# A nanobody against a bacterial HEPN domain-containing protein

The starting design is a nanobody (VHH) of 121 residues, set against a largely helical face of a bacterial HEPN domain-containing protein. Structures and outcomes here are computed rather than measured, with each effect found by comparing predicted interfaces.

Target sequence: MANKQNAIEWLKKGYHDLSSARLLYAADHYTDTIANDLQQAIEKILKSFLAYENREIKRTHNLIEIYELVTSHIQIEEHHVRILAIATAYHAKDRYPGPVDLPPKEQVKEVLDFGEALFSKVCGILDVDEKEII

Starting nanobody: QVQLVESGGGLVQAGGSLRLSCAASGFTVEILLTYWYRQAPGKEREWVAAIFSGGGTTRYADSVKGRFTISRDNAKNTVYLQMNSLKPEDTAVYYCNVFVLDPSGEVEEYWGQGTQVTVSA

Predicted complex (target, then binder):
């Protein structure tokens, strides 16, 4: 049985991360922080389909794996699927100090634009009014 | 460091079949996504097929749907492209493109050097 309210809760949390990334990008913030917010946003937006189905939400940050679980709901254009692979590394599992290797700002912008489009598309697919997320 | 070795190309008559292989070697890594691309003379490189890491979800360009099959053998760390009912318009250099997750959490993109497929009328 579909659970639209459960999906909305996940979309709300995803939107918080997306909004954070948007603000930080506009402020020219450190790209590793923006990247982490983007990975979290995309993860939660995609997991909203699992929530909608009342399915077990797998504890993974691999965005390709999550997408595979939800392909019955959404088809992402092939040139954008690579963005999921890139953003998978954005998860902050290597937060300890090491060589400075910040994601390029242009790449982060591409992922941000994808995340914005994904949020709107998922809301449309699930028939969720974006105003309910705010 | 990962090296990709493509093989299986060659000359074949229309209606024939070929099986391309893309073998990853050098390091133990997790493959997140594999694409096949092709580039015909004087044309832009075009996407052909994709296979995803988690369950073998596959996708195909409309021009090859029903004729080509992408598959993976995890034990051999190899991705295959089975090409059936080949047409002269399938003539191209075929490239595998792999996104891998290394143990440090970085994603790296690799391209094979390409393998020629020529389909004669």
């Amino acid at each position: 049985m579909a659970n639209k309210q459960n999906a909305i809760e996940w979309l709300k949390k995803g939107y918080h991360d997306l909004s954070s990334a948007r603000l930080l990008y506009a402020a020219d913030h450190y790209t590793d922080t923006i990247a982490n917010d983007l990975q979290q946003a995309i993860e939660k937006i995609l997991k909203s389909f699992l929530a909608y189905e009342n399915r077990e939400i797998k504890r993974t940050h691999n965005l390709i794996e999550i997408y595979e679980l939800v392909t019955s709901h959404i088809q992402i254009e092939e040139h954008h699927v690579r963005i999921l692979a890139i953003a998978t590394a954005y998860h902050a599992k290597d937060r300890y100090p090491g060589p400075v290797d910040l994601p390029p700002k242009e790449q982060v912008k591409e992922v941000l634009d994808f995340g914005e489009a994904l949020f709107s598309k998922v809301c449309g697919i699930l028939d969720v009014d974006e105003k309910e997320i705010i | 460091q990962v090296q990709l070795v493509e093989s299986g190309g060659g000359l074949v008559q229309a209606g024939g079949s070929l099986r391309l292989s893309c073998a990853a070697s050098g390091f133990t890594v997790e493959i997140l996504l594999t694409y096949w691309y092709r580039q015909a003379p004087g044309k832009e490189r075009e996407w052909v097929a994709a296979i995803f890491s988690g369950g073998g979800t596959t996708r195909y360009a409309d021009s090859v749907k029903g004729r080509f099959t992408i598959s993976r053998d995890n034990a051999k760390n190899t991705v295959y492209l089975q090409m059936n009912s080949l047409k002269p318009e399938d003539t191209a250099v075929y490239y595998c493109n792999v996104f891998v997750l290394d143990p440090s959490g970085e994603v790296e993109e690799y391209w094979g050097q390409g393998t020629q497929v020529t389909v004669s009328a």

Numbering runs sequentially along each chain and follows no antibody scheme. The nanobody's CDR2 lies over the target helix bearing I64, Y67 and E68, and reaches the target loop residues Q75 and I76. CDR1, CDR3 and framework W47 meet a second helical stretch of the target, from E78 to A89.

Each design makes one edit to the reference, the best nanobody so far, which is initially the starting design.

## 1. G56R

G56, in CDR2, only grazes target E68. With arginine in its place the ranking is essentially unchanged, and the edit is not kept. R56 remains marginal to E68, while the binder's R59 loses its packing and salt bridge with target E78. An opposite charge nearby seems to offer little unless it actually pairs.

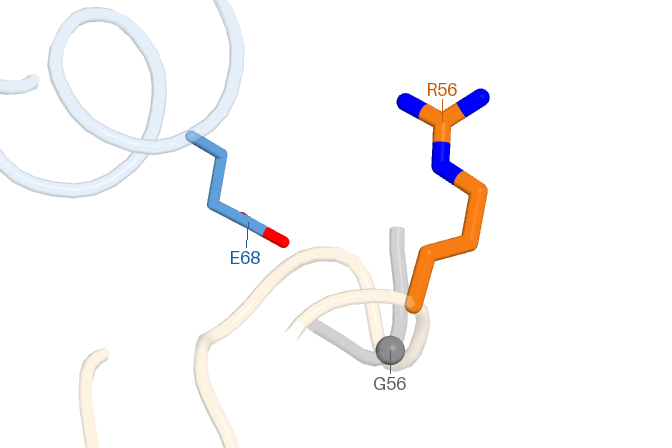
Close-up of G56R beside target E68, with the old residue in gray, the new side chain in orange and target residues in blue. These views use one predicted model apiece and draw its polar contacts as dashes; some don't hold up in repeat predictions, and the text doesn't count them.

## 2. G55Y

The neighboring G55 hydrogen-bonds to target E68 through its backbone. Tyrosine here is favored by the calculation, and this design becomes the reference. Y55 keeps the backbone bond, packs against target E65, E68 and L69, and hydrogen-bonds to E65. The ring probably helps by covering helix surface that glycine leaves bare.

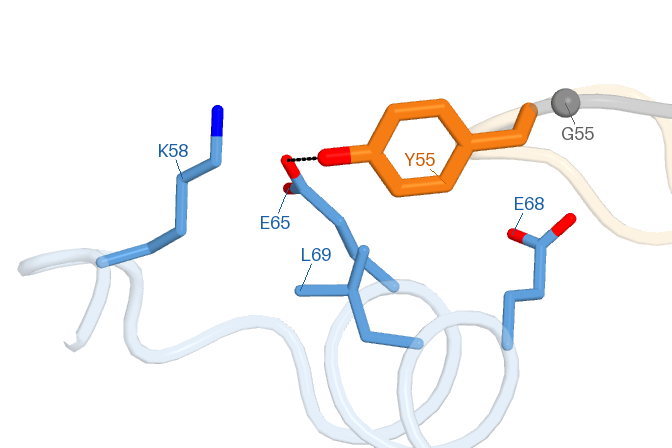
G55Y shown with target K58, E65, E68 and L69.

## 3. F99D

F99, in CDR3, rests against target R82 and A85. When it becomes aspartate, the modelled interface deteriorates, so F99 stays. D99 forms a salt bridge with R82 but no longer reaches A85. Elsewhere contacts are traded: the binder's N97 gains a hydrogen bond to R82, for instance, while its L32 leaves target T88. The ion pair apparently cannot repay the loss of a large nonpolar side chain.

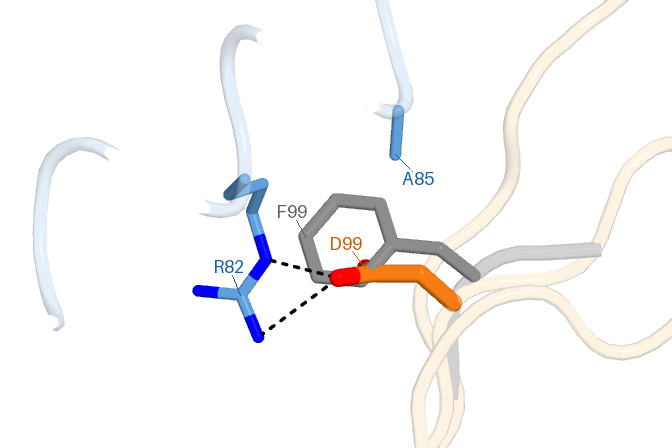
F99D shown with target R82 and A85.

## 4. G56S

In the current reference, the backbone of G56 hydrogen-bonds to target E68. A serine design ranks about level and is set aside. S56 makes the same bond and adds nothing, as might be expected when the contact belongs to the main chain.

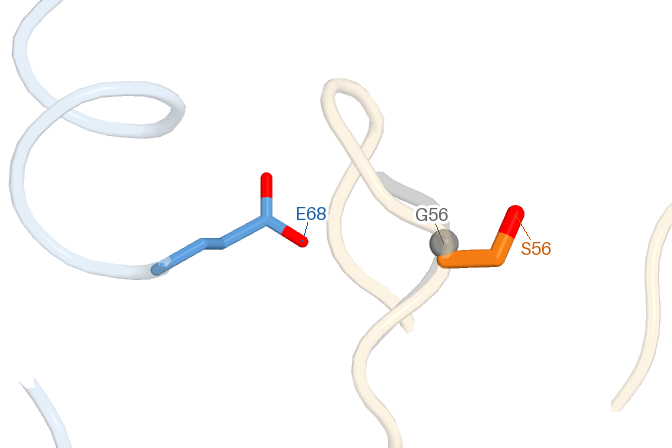
G56S beside target E68.

## 5. S53R

S53, in CDR2, lies at the fringe of target N62, I64 and E68. The arginine design ranks lower and is dropped. R53 merely brushes E68, and CDR1 loses the packing of L32 on target A85 and T88 and of L33 on V81. A new salt bridge from the binder's E106 to target K93 does not compensate. The long side chain may unsettle the seating of CDR1.

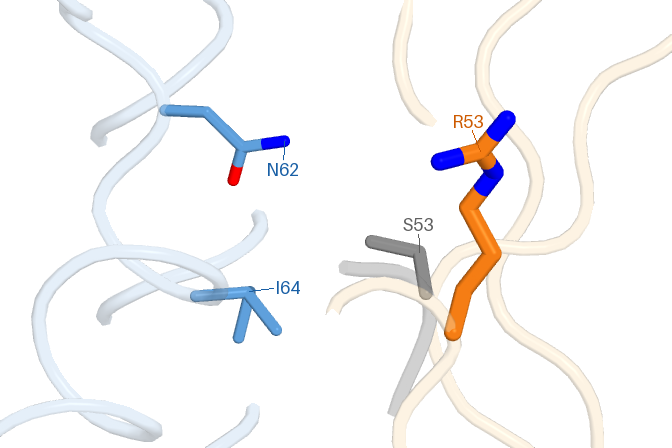
S53R shown with target N62 and I64.

## 6. F52R

F52, in CDR2, packs among target I64, Y67, E68 and V81. Arginine makes the modelled interaction much weaker, and the reference stands. R52 forms salt bridges with target E68 and E78 but gives up I64, Y67 and V81. The binder also loses hydrogen bonds from G54 to E68 and from Y55 to E65. Despite its acidic rim, this patch seems to need a hydrophobic occupant.

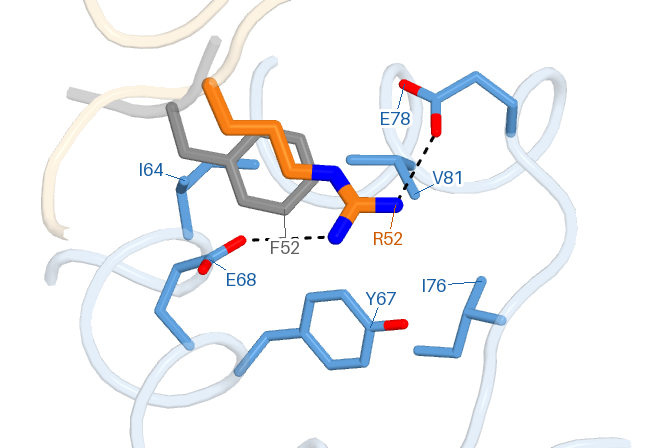
F52R shown with target I64, Y67, E68, I76, E78 and V81.

## 7. F99M

This edit replaces the ring of F99, which lies on target R82 and A85, with methionine. The calculation shows no clear preference, so phenylalanine remains. M99 packs against the same two residues, amid gains and losses elsewhere. Taken with the aspartate result, this suggests that the position needs nonpolar bulk, which need not be aromatic.

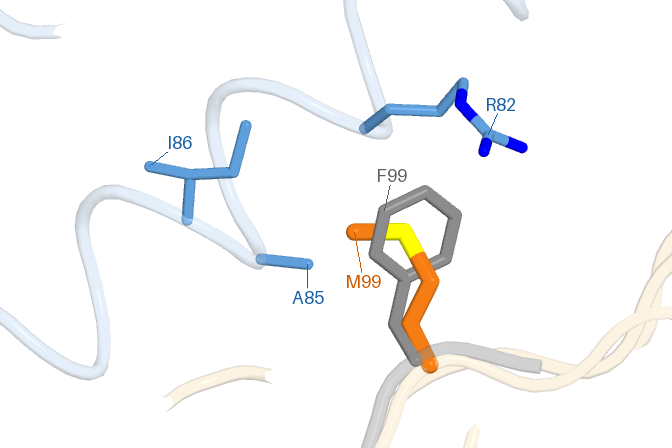
F99M shown with target R82, A85 and I86.

## 8. R59H

R59, at the end of CDR2, hydrogen-bonds to target Y67 and Q75 and both packs and forms a salt bridge with E78. With histidine the design ranks worse and is not retained. H59 keeps only the packing on E78. It is probably too short to maintain polar contacts across this part of the site.

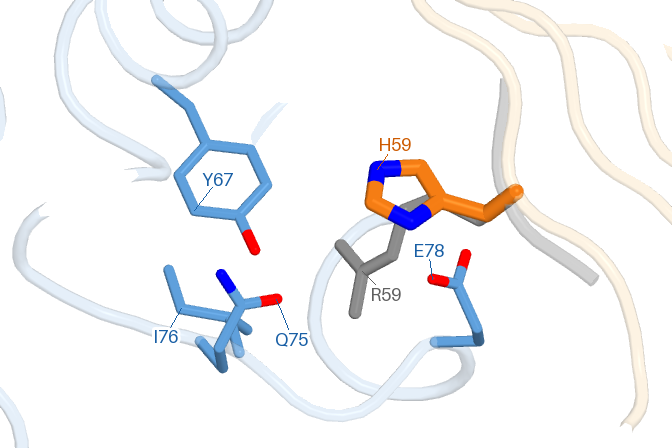
R59H shown with target Y67, Q75, I76 and E78.

## 9. Y55D

Y55 covers target E65, E68 and L69 and hydrogen-bonds to both glutamates. Aspartate is heavily disfavored by the calculation, so tyrosine stays. D55 preserves the backbone bond to E68, but loses the packing and the bond to E65, and brings a negative charge close to E68. Lost coverage and repulsion probably both contribute.

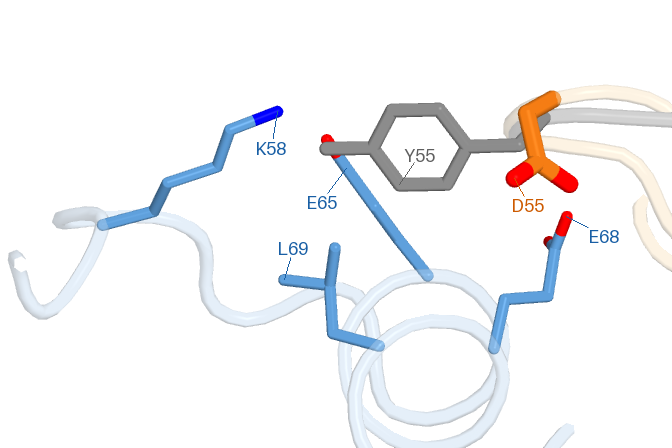
Y55D shown with target K58, E65, E68 and L69.

## 10. P103W

P103, in CDR3, has no persistent contact with the target. Exchanging it for tryptophan leaves the ranking much as it was, and proline is retained. W103 finds no lasting partner either, so its large surface presumably has nothing to cover.

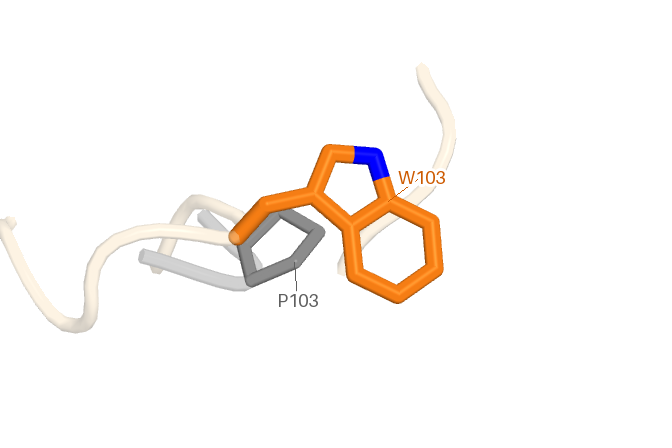
P103W, with no target residue close enough to be drawn.

## 11. G54I

G54, in CDR2, is another backbone hydrogen-bond partner of target E68. With isoleucine the modelled interface deteriorates sharply, and the edit is discarded. I54 keeps the bond and packs on target E65, but the binder's L32 loses target T88, and its L33 loses V81 and R82. A side chain here may alter the loop's shape or tilt the nanobody, gaining a local contact at the expense of CDR1.

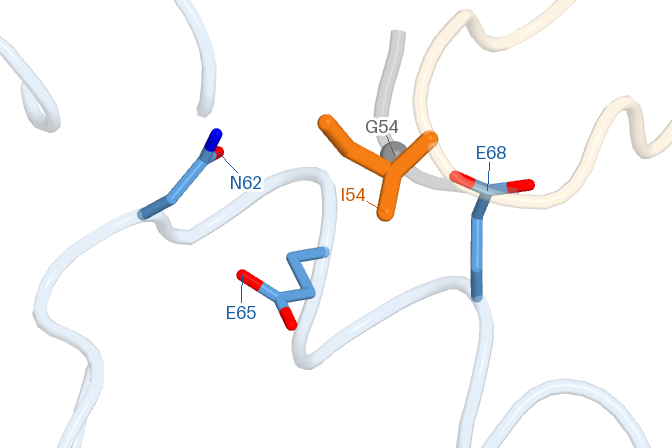
G54I shown with target N62, E65 and E68.

## 12. L33F

L33, in CDR1, sits against target V81 and R82. The phenylalanine design ranks about the same, and leucine stays. F33 holds V81 and exchanges R82 for target I64. The binder's R59 gains a hydrogen bond to the backbone of target I76, while L32, Y35 and Y55 each lose a contact. The larger residue appears to redistribute contacts without net benefit.

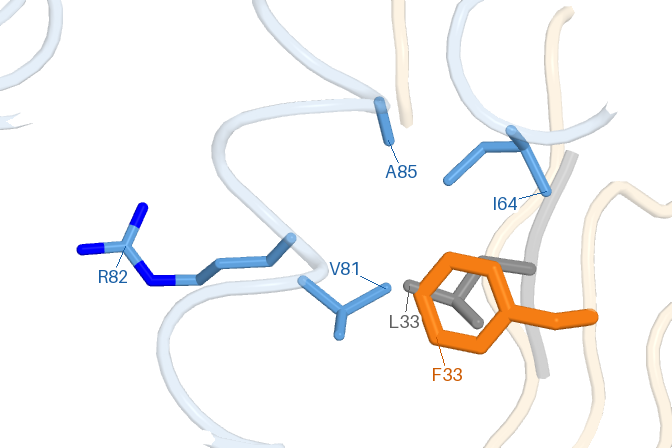
L33F shown with target I64, V81, R82 and A85.

## 13. E106D

E106, in CDR3, lies near the like charge of target D101. Shortening it to aspartate makes no appreciable difference to the ranking, and the reference is unchanged. D106 is still close to D101, so any repulsion presumably persists.

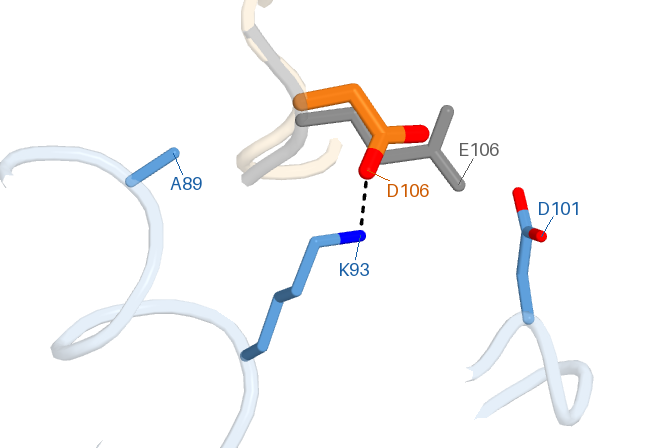
E106D shown with target A89, K93 and D101.

## 14. G54D

G54, with its backbone bond to target E68, now becomes aspartate. The design ranks lower, though by less than with isoleucine, and glycine is kept. D54 retains the bond, hydrogen-bonds to target N62 and packs on E65, but its charge sits near both E65 and E68. The same CDR1 contacts vanish as with isoleucine. Since such different side chains share this effect, the likely problem is having a side chain here at all.

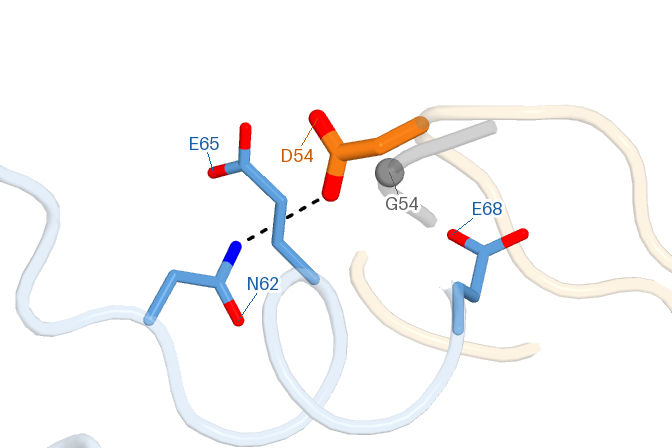
G54D shown with target N62, E65 and E68.

## 15. L32H

L32, in CDR1, packs against target A85 and T88. The histidine design ranks far worse and is rejected. The prediction gives no reliable placement for it, so its contacts cannot explain the result. A polar ring may be a poor match for the small, methyl-bearing side chains that leucine covers.

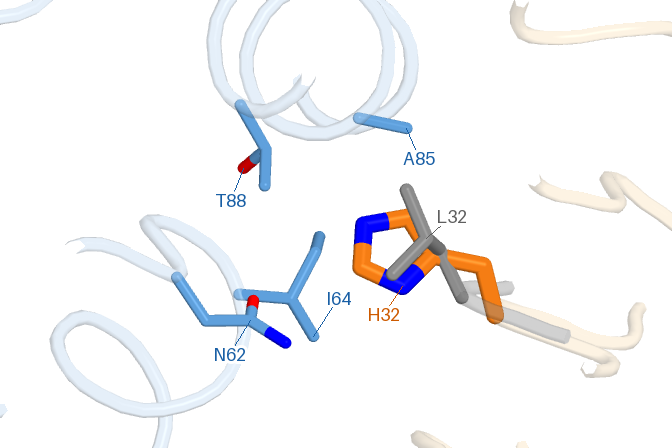
L32H shown with target N62, I64, A85 and T88.

## 16. G56N

Asparagine is placed at G56, whose backbone bonds to target E68. The calculation is indifferent, and glycine remains. N56 preserves that bond, and the binder's E106 is no longer close to target D101, with no evident benefit. As with arginine and serine, the side chain at position 56 seems to matter little.

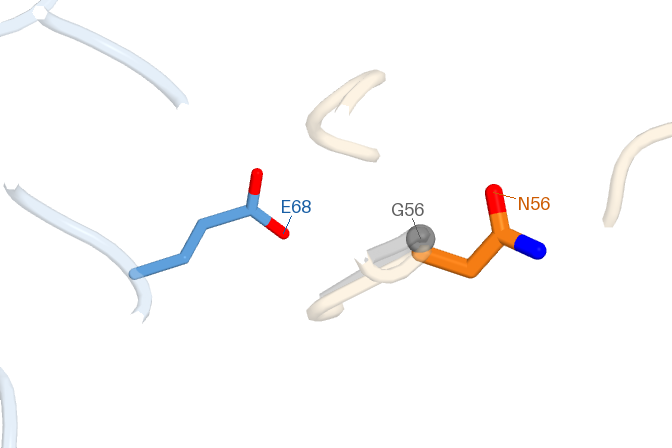
G56N beside target E68.

## 17. F52L

F52, nestled among target I64, Y67, E68 and V81, is changed to leucine. The modelled interaction gets stronger, and this design, which also carries Y55, becomes the reference. L52 touches the same four residues, so the contacts alone do not explain the gain. Unlike arginine, leucine keeps the patch covered with hydrocarbon, and its smaller, branched shape may fit more comfortably than a ring.

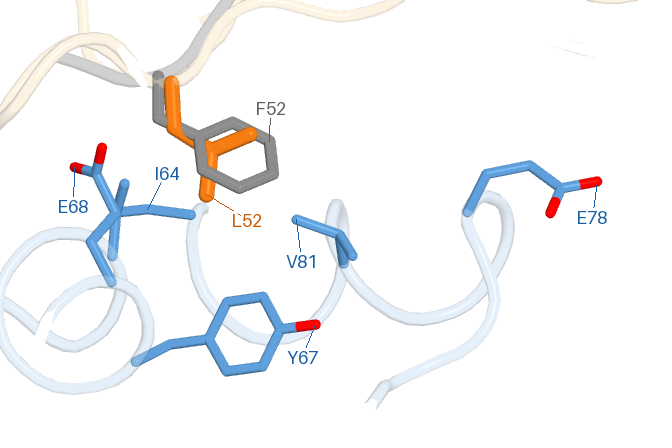
F52L shown with target I64, Y67, E68, E78 and V81.

## 18. R59Y

In the reference containing L52, R59 makes only glancing contact with target Y67 and Q75. With tyrosine the design ranks higher and becomes the reference. Y59 hydrogen-bonds to target Y67 and the backbone of I76, and packs against E78 and V81. It plausibly combines the polar reach that histidine lacks with a broad packing surface, making a positive charge unnecessary.

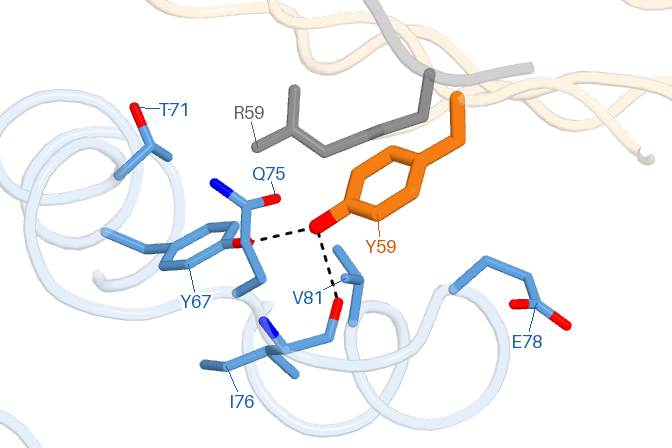
R59Y shown with target Y67, T71, Q75, I76, E78 and V81.

## What this target wants from a binder

The best design carries G55Y, F52L and R59Y, all in CDR2. It ranks far higher than the starting design, and its interface is predicted with confidence.

Final nanobody: QVQLVESGGGLVQAGGSLRLSCAASGFTVEILLTYWYRQAPGKEREWVAAILSGYGTTYYADSVKGRFTISRDNAKNTVYLQMNSLKPEDTAVYYCNVFVLDPSGEVEEYWGQGTQVTVSA

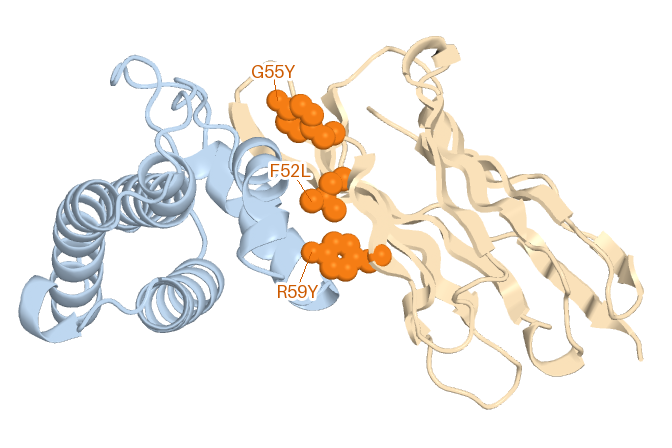
The whole final complex, with the target in pale blue, the binder in pale orange and the side chains that differ from the start as orange spheres.

The predictions favor a CDR2 that surrounds target E68 with backbone hydrogen bonds from binder positions 54 to 57, aided by the T57 side chain. Glycine is preferred at 54, whereas 56 tolerates varied side chains. Position 52 is best served by a hydrophobic residue, leucine above phenylalanine, against target I64, Y67 and V81. Tyrosine is favored at 55, where in the final model it covers target E68 and L69 and hydrogen-bonds to K58. It is also favored at 59, where it combines packing with hydrogen bonds.

Along the target's second helical stretch, the calculations favor keeping leucine at binder position 32 and sizeable nonpolar residues at 33 and 99. Binder Y35, W47 and V107 also contact this stretch, although no edit tests them.

The predictions disfavor trading packing for salt bridges at 52 or 99, placing aspartate at 54 or 55 beside the target's glutamates, and putting histidine at 32 or 59. They also argue against bulk at 53 or 54, which appears to pull CDR1 from its nonpolar contacts.